# Side-chain changes in a minibinder for adenosylmethionine decarboxylase

Target, adenosylmethionine decarboxylase: MFGPHLTLDLSECNPRKLSDLTYIYNLLDELPDVIGMHKITPPYTFVYRPTHNPGEWGISGFVIIAESHVSIHTFPDNGHAFVDIFSCKQFDLHKAMNFVVSSLEARRADKKISGRGKEYPREIESAREIVARSRPTLRH

Starting minibinder: SSFMEMFMALQMGAFNYFHFYAGGPESPAFKRGVAFLQDMAKKVQAMEEPPETEAEKAEFLRKAREIAEKNGVDFDEIMKGMEEELQ

Predicted structure:
């Protein structure tokens, strides 16, 4: 069985933290340690700043872990952030959520927890072989 | 859905595919998936104008497919995961 997928919709966050590129980078750098997971790449973060809709600007980022990933997108002008934590292993959902909520000072958090990955094949070679043999779909 | 919602769903589709199919972080297939995600992030970082019309969104996805192909990644499988996230 694959582990959980935690999705957080955070509201009324601290806009100074949501707009701080270095702060978001450090959040992504620290969160894997909080949930006991080992990073395989440094975080990748960047500013998204559309010219025709500047109020939708924010910071996007992700960090790739051997067993999972974490992604974040912020909307500082709205005080909103979206955080996605997916893992092949069990992790402490409350610890992860509390770390993110306190780090961004969110006053409201809507969470969703699901069992991601149950429908995907576990072997890449098997899935590639099925595709290469002209099967109609990979789905069963 | 906003462009950032679409991009987040695309990232999720890729992560799900490569975490479950690739045989772990040391496999070449997993490493190609990471390279695809990094190239996509660079593309989005360089964008001055988000795609807003359906035609512009389709063009963005066509370019995403080219990046996937360059990196040896099965874009059709990523799109299946993306579509599930956008429900």
């Amino acid at each position: 069985m694959f582990g959980p997928h935690l999705t957080l919709d955070l509201s009324e966050c601290n806009p100074r933290k949501l707009s701080d590129l270095t702060y978001i980078y450090n959040l992504l750098d620290e969160l894997p340690d909080v949930i006991g997971m080992h990073k395989i790449t440094p975080p990748y973060t960047f500013v998204y700043r559309p010219t025709h809709n500047p109020g939708e600007w924010g910071i996007s980022g992700f960090v790739i872990i051997a067993e999972s990933h974490v992604s974040i997108h912020t909307f500082p002008d709205n005080g909103h952030a979206f955080v996605d934590i997916f893992s092949c292993k069990q992790f402490d959902l409350h610890k992860a959520m509390n770390f993110v909520v306190s780090s961004l000072e969110a006053r409201r958090a809507d969470k969703k927890i699901s069992g991601r990955g149950k429908e995907y094949p576990r072997e890449i070679e098997s899935a590639r072989e099925i595709v290469a043999r002209s099967r109609p779909t990979l789905r069963h | 859905s906003s462009f950032m919602e679409m991009f987040m769903a695309l990232q999720m589709g890729a992560f799900n595919y490569f975490h479950f199919y690739a045989g772990g972080p040391e496999s070449p297939a997993f490493k190609r998936g990471v390279a695809f995600l990094q190239d996509m992030a660079k593309k989005v970082q360089a964008m001055e104008e988000p795609p807003e019309t359906e035609a512009e969104k389709a063009e963005f996805l066509r370019k995403a497919r080219e990046i996937a192909e360059k990196n040896g990644v099965d874009f059709d499988e990523i799109m299946k995961g993306m579509e599930e996230e956008l429900q």

All structures were computer models, and the effects on binding were predicted from their interfaces rather than measured.

## 1. Y21→A

Y21→A left predicted affinity about level with the starting design, the initial template. Neither tyrosine nor alanine at this helix 1 position kept a steady contact with the target, which suggested that the ring contributed little to the interface. Nearby, target F86 exchanged binder H19 for M12 as a packing partner. The change was not kept.

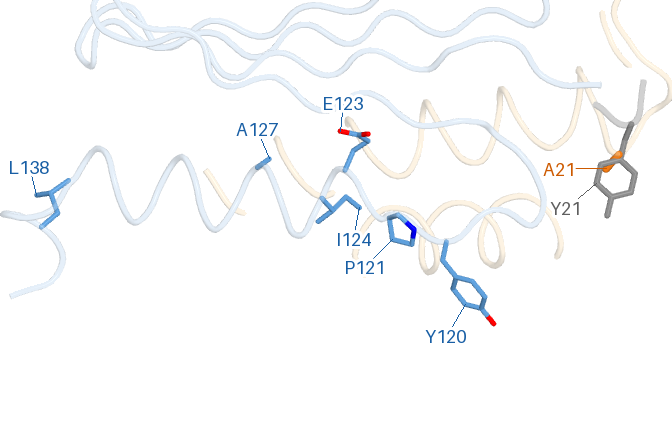
Y21→A, with the old side chain in gray, the new one in orange, and target residues including Y120, P121 and I124 in blue. The close-ups each come from a single predicted structure, whose polar contacts are dashed; some don't hold up in repeat predictions, and the text doesn't count them.

## 2. E48→Q

The loop change E48→Q came out roughly even in the prediction. The glutamate had formed a backbone-to-backbone hydrogen bond with target T51, and glutamine still bonded to T51 through its backbone, although the pose shifted. A main-chain contact would have little need of the side chain's charge. The template stayed as it was.

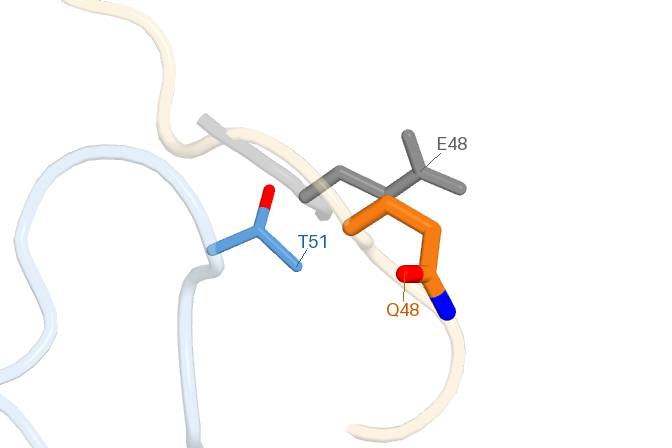
E48→Q beside target T51.

## 3. Q45→E

Q45→E was predicted to strengthen binding and gave a new template. In helix 2, the glutamine had rested against target F46. Glutamate, nearly identical in shape, preserved that packing and added a hydrogen bond to target Y44, whose hydroxyl is a good donor for a carboxylate. Elsewhere, binder M12 reached target F86 and binder E85 hydrogen-bonded to target H5, so the benefit may have been spread over several sites.

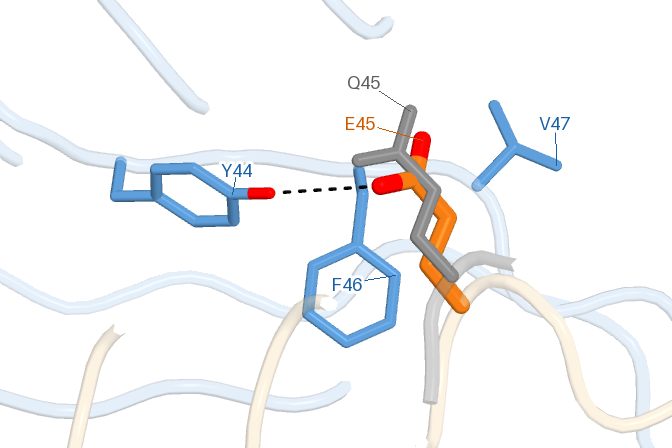
Q45→E with target Y44, F46 and V47.

## 4. E48→L

With E48→L, predicted affinity hardly moved. The loop residue lost its backbone hydrogen bonding to target T51, and the leucine only grazed target R49, P50 and T51. Together with step 2, this suggested that neither the charge nor the bonding at this position was essential. E48 was retained.

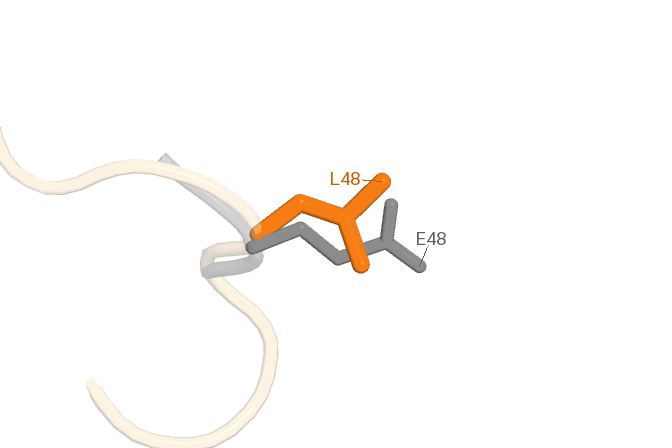
E48→L, with the old binder laid onto the new pose and no target residue near enough to draw.

## 5. Y21→K/E45→G

Y21→K/E45→G was neither superior nor inferior by the score, and was set aside. Lysine at 21, like tyrosine, found no lasting partner. Glycine at 45 gave up the hydrogen bond to target Y44 and only brushed F46 and V47. Binder F7 now packed against target F46 and binder H19 bonded to target H69, while the binder's loop lost hydrogen bonds to target H52 and N53.

The tie cautioned against attributing step 3 to the Y44 bond alone. That bond was either dispensable or offset here by other differences.

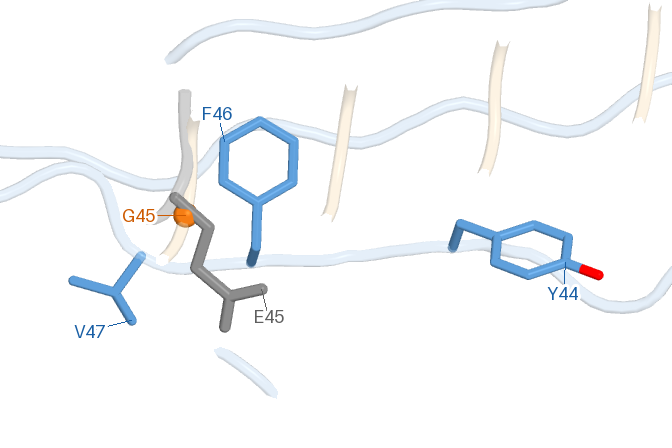
E45→G with target Y44, F46 and V47.

## 6. M4→Q/P25→R

Predicted affinity decreased with M4→Q/P25→R, and the template was unchanged. M4 in helix 1 had lain against target Y48, H73 and F75, whereas glutamine kept only F75. At loop position 25, proline and arginine both touched target A66. The pose shifted, and among the losses were the packing of binder M8 against target F82 and the hydrogen bond from binder N16 to target R116.

A polar amide probably suited the aromatic patch less well than a flexible, nonpolar methionine. Removing proline could also have loosened the loop, however, and the step did not separate these effects.

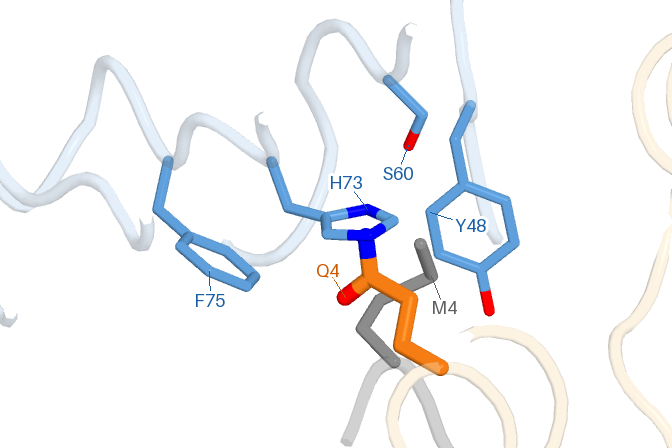
M4→Q among target Y48, S60, H73 and F75.

## 7. A41→I/P50→W

A41→I/P50→W came out behind in the prediction and was dropped. In the template, A41 in helix 2 sat against target Y44 and F46, and the binder's loop residue P50 met the target's own P50. The variant could not be placed reliably, so its contacts were unknown. Both changes added bulk where compact residues had fitted, making crowding a plausible cause, but neither could be singled out.

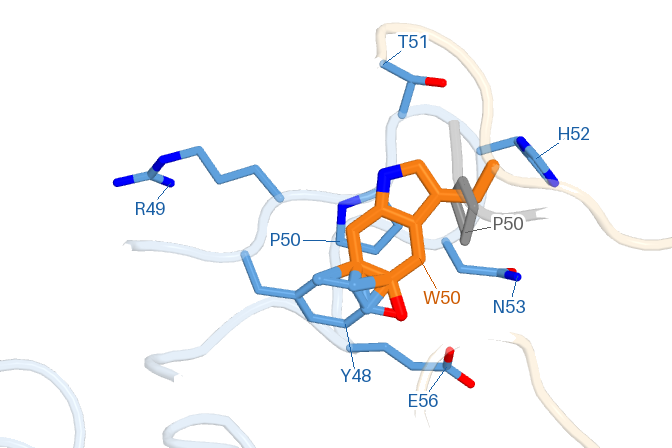
Binder P50→W near target Y48, R49, P50, T51 and H52.

## 8. E49→D

E49→D made no appreciable difference to predicted binding. The loop glutamate had packed against target H52 and hydrogen-bonded to it. The shorter aspartate packed against both T51 and H52 and bonded to their backbones and to the T51 side chain. Meanwhile, binder A41 lost target F46 and binder V44 lost target Y48, so the closer loop contact may have come at the expense of helix 2. The template kept E49.

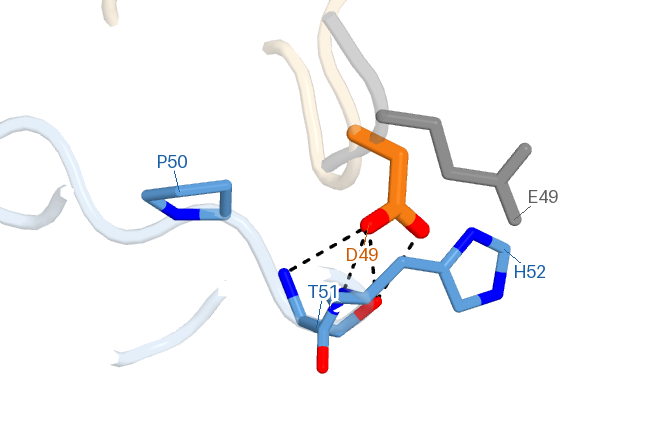
E49→D with target P50, T51 and H52.

## 9. E84→Q

E84→Q, in helix 4, tied with the template in the prediction and was not adopted. The glutamate had formed a salt bridge with target R122, while the neutral glutamine only skimmed target E119 and Y120. Binder F3 also came away from target Y48. The bridge seemed to be worth little, as is often true of ion pairs that compete with water.

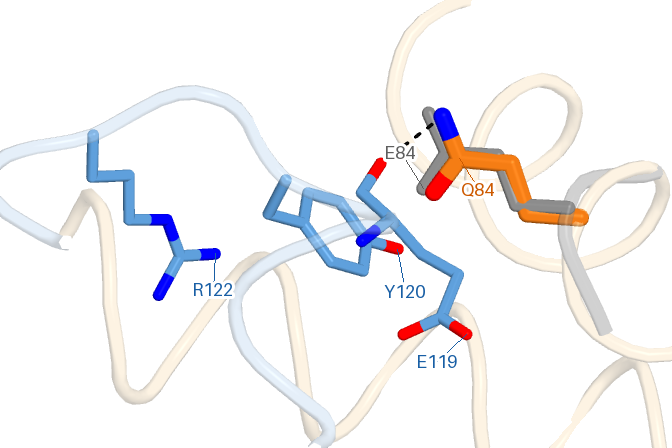
E84→Q with target E119, Y120 and R122.

## 10. Q87→Y

Predicted affinity stayed about the same after Q87→Y. The binder's last residue had made only glancing contact with target K112, and tyrosine settled against nothing on the target. The hydrogen bond between binder E85 and target H5 disappeared without evident cost. An aromatic ring apparently offered nothing at this chain end, and Q87 remained.

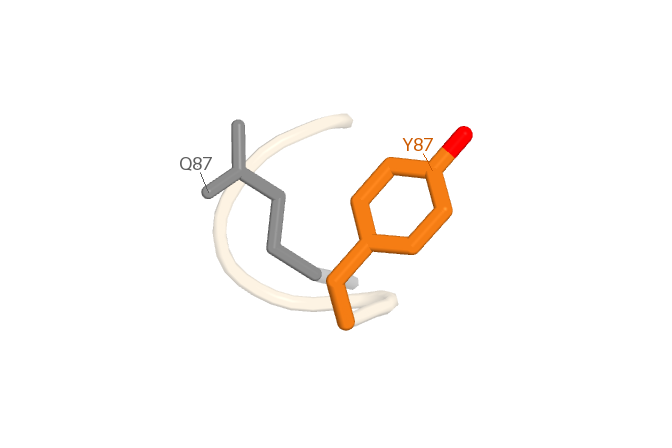
Q87→Y, with the old binder superimposed on the new pose and no target residue within drawing range.

## 11. M8→V/Q11→W

The helix 1 pair M8→V/Q11→W was predicted to weaken binding and was discarded. M8 had stretched across target S71, F82, V83 and D84, while Q11 lightly touched target F62 and S71. No dependable pose emerged for the variant. Valine has less reach than methionine and is less favorable in a helix, and tryptophan may have been too large for the space over the target's strands. Either change, or both, could have been responsible.

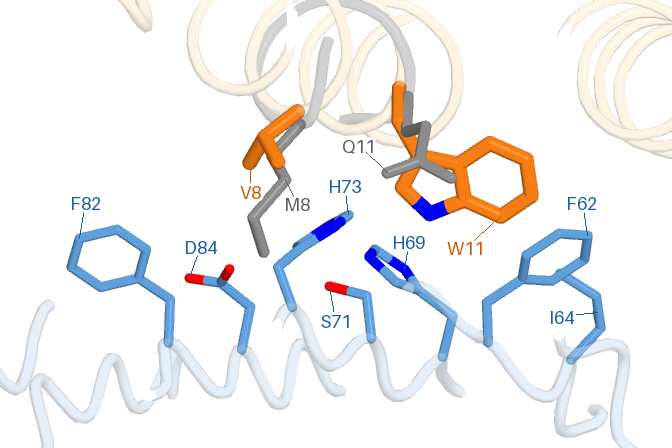
M8→V/Q11→W with target residues including F62, S71, H73, F82 and D84.

## 12. N16→D

Predicted affinity increased with N16→D, which joined E45 in the template. The helix 1 asparagine had hydrogen-bonded to target R116, and aspartate turned that contact into a salt bridge. Placing a negative charge beside the arginine without adding bulk was the likely advantage.

Along the same helix, binder F7 gained packing with target F46, binder F15 reached target S71, and binder H19 bonded to target H69. The contacts of binder M12 with target F86 and binder E85 with target H5 were lost.

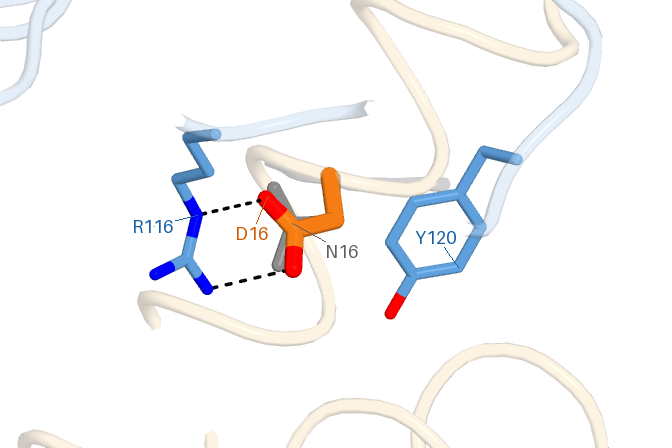
N16→D with target R116 and Y120, the old binder laid onto the new pose.

## 13. F18→L/Q38→V

F18→L/Q38→V came out far ahead in the prediction, and both changes entered the template. F18 in helix 1 had had no stable target contact, and leucine just reached target I64. At 38 in helix 2, glutamine and valine both packed against target Y44. Binder E45 gained a hydrogen bond to the backbone of target V47.

These modest differences did not explain so large an effect. Valine may have offered the tyrosine ring a better nonpolar surface, and leucine may have let the helices settle more comfortably, but neither change was tested alone.

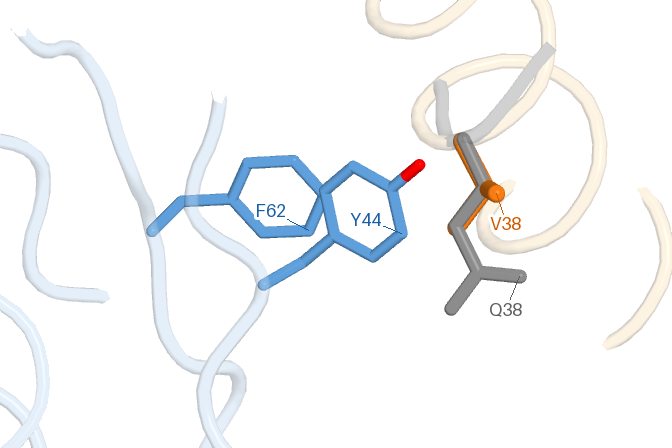
Q38→V with target Y44 and F62.

## 14. K42→T/E49→S

By the score, K42→T/E49→S was on a par with the template. Threonine at 42 in helix 2 hydrogen-bonded to target Y44, which the lysine had scarcely touched. Position 49 stayed at the fringe, with glutamate brushing target T51 and serine brushing T51 and H52. Binder H19 lost its packing against target E67. The added hydrogen bond brought no net predicted gain, and the pair was left out.

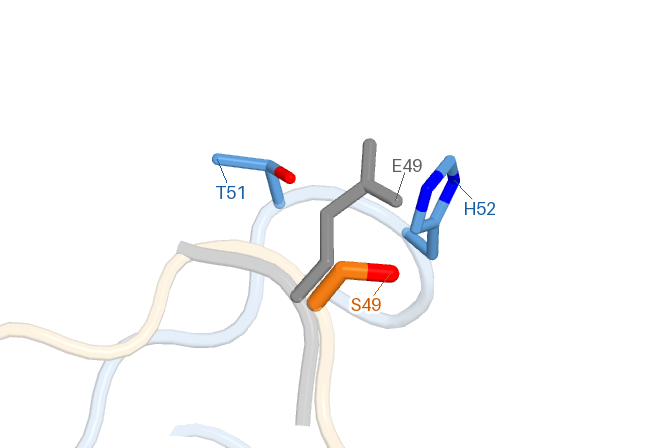
E49→S beside target T51 and H52.

## 15. E84→F

E84→F was predicted to leave binding much as it was. In this template the helix 4 glutamate had no consistent partner, whereas phenylalanine lay against target R116. Aromatic rings can pair favorably with arginine, but this one may have added little to a residue already engaged by the binder's acids. The change was not carried forward.

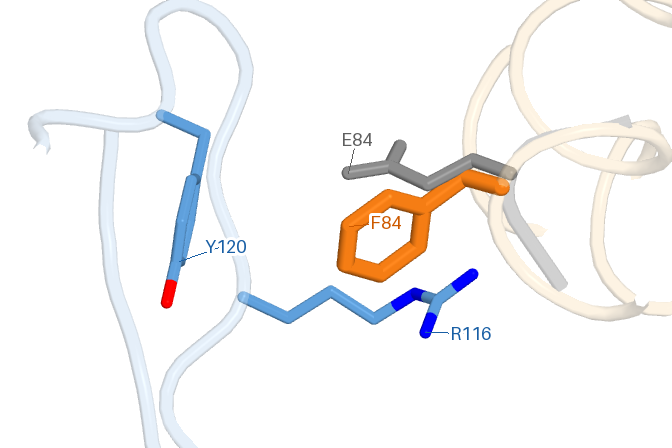
E84→F with target R116 and Y120.

## 16. G24→D

G24→D finished level in the prediction, and the template kept its glycine. That loop residue had made slight contact with target E67, while aspartate held no steady contact. Farther away, binder E48 gained packing against target T51. Any repulsion between the new acid and target E67 seemed too small to matter.

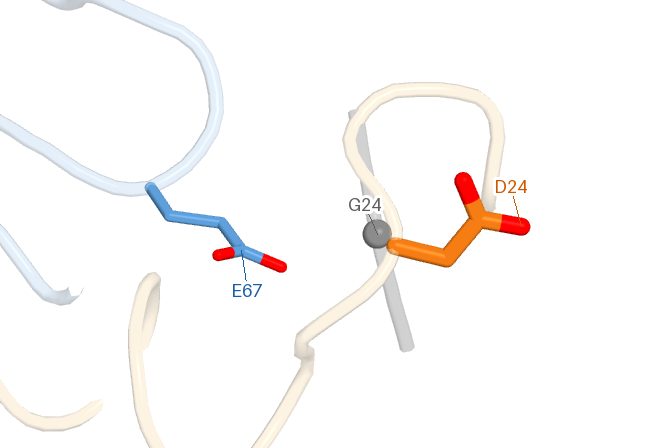
G24→D near target E67.

## The final design and what the predictions favored

The best design was the template from step 13, carrying N16→D/F18→L/Q38→V/Q45→E. It was far superior to the start by the score, and its interface was modelled with confidence.

Final sequence: SSFMEMFMALQMGAFDYLHFYAGGPESPAFKRGVAFLVDMAKKVEAMEEPPETEAEKAEFLRKAREIAEKNGVDFDEIMKGMEEELQ

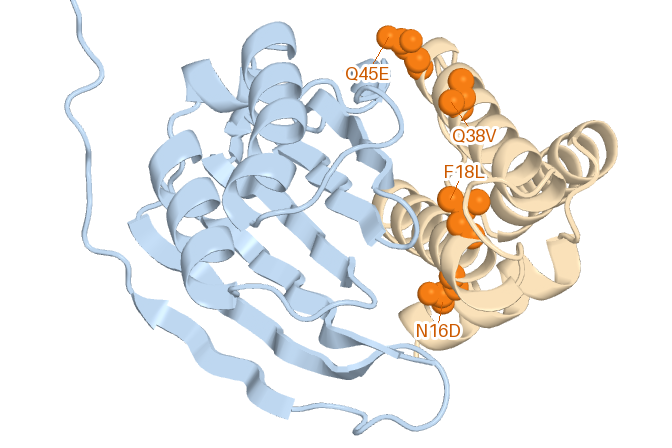
The whole final complex, with the target in pale blue, the binder in pale orange and the side chains that differ from the start as orange spheres.

In the final model, helix 1 laid nonpolar side chains across the target's strands. Binder M4 met target Y48, H73 and F75, and binder M8 met H73 and F82. Binder M12 lay against target H5 and H69, binder F15 covered target F62 and I64, and binder F20 reached target F86 and R116. Binder Q11 and H19 added hydrogen bonds to target H73 and H69, respectively. From helix 2, V38, A41, V44 and E45 covered the aromatic patch formed by target Y44 and F46. Several of these positions were never varied, so their roles rested on modelled contacts alone.

The predictions favored a short acid at binder position 16, facing target R116, and the combination of leucine at 18 with valine at 38. They preferred glutamate to glutamine at 45, although glycine was tolerated there alongside K21. They also favored keeping the long methionines at 4 and 8, glutamine at 11, a small residue at 41 and the prolines at 25 and 50, with the caveat that these were changed only in pairs.

The changes to avoid appeared to be those that shortened the packed methionines, made them polar, or forced bulk into close-fitting sites. The substitutions tried at binder positions 21, 24, 42, 48, 49, 84 and 87 made little difference to predicted affinity, even when they added contacts.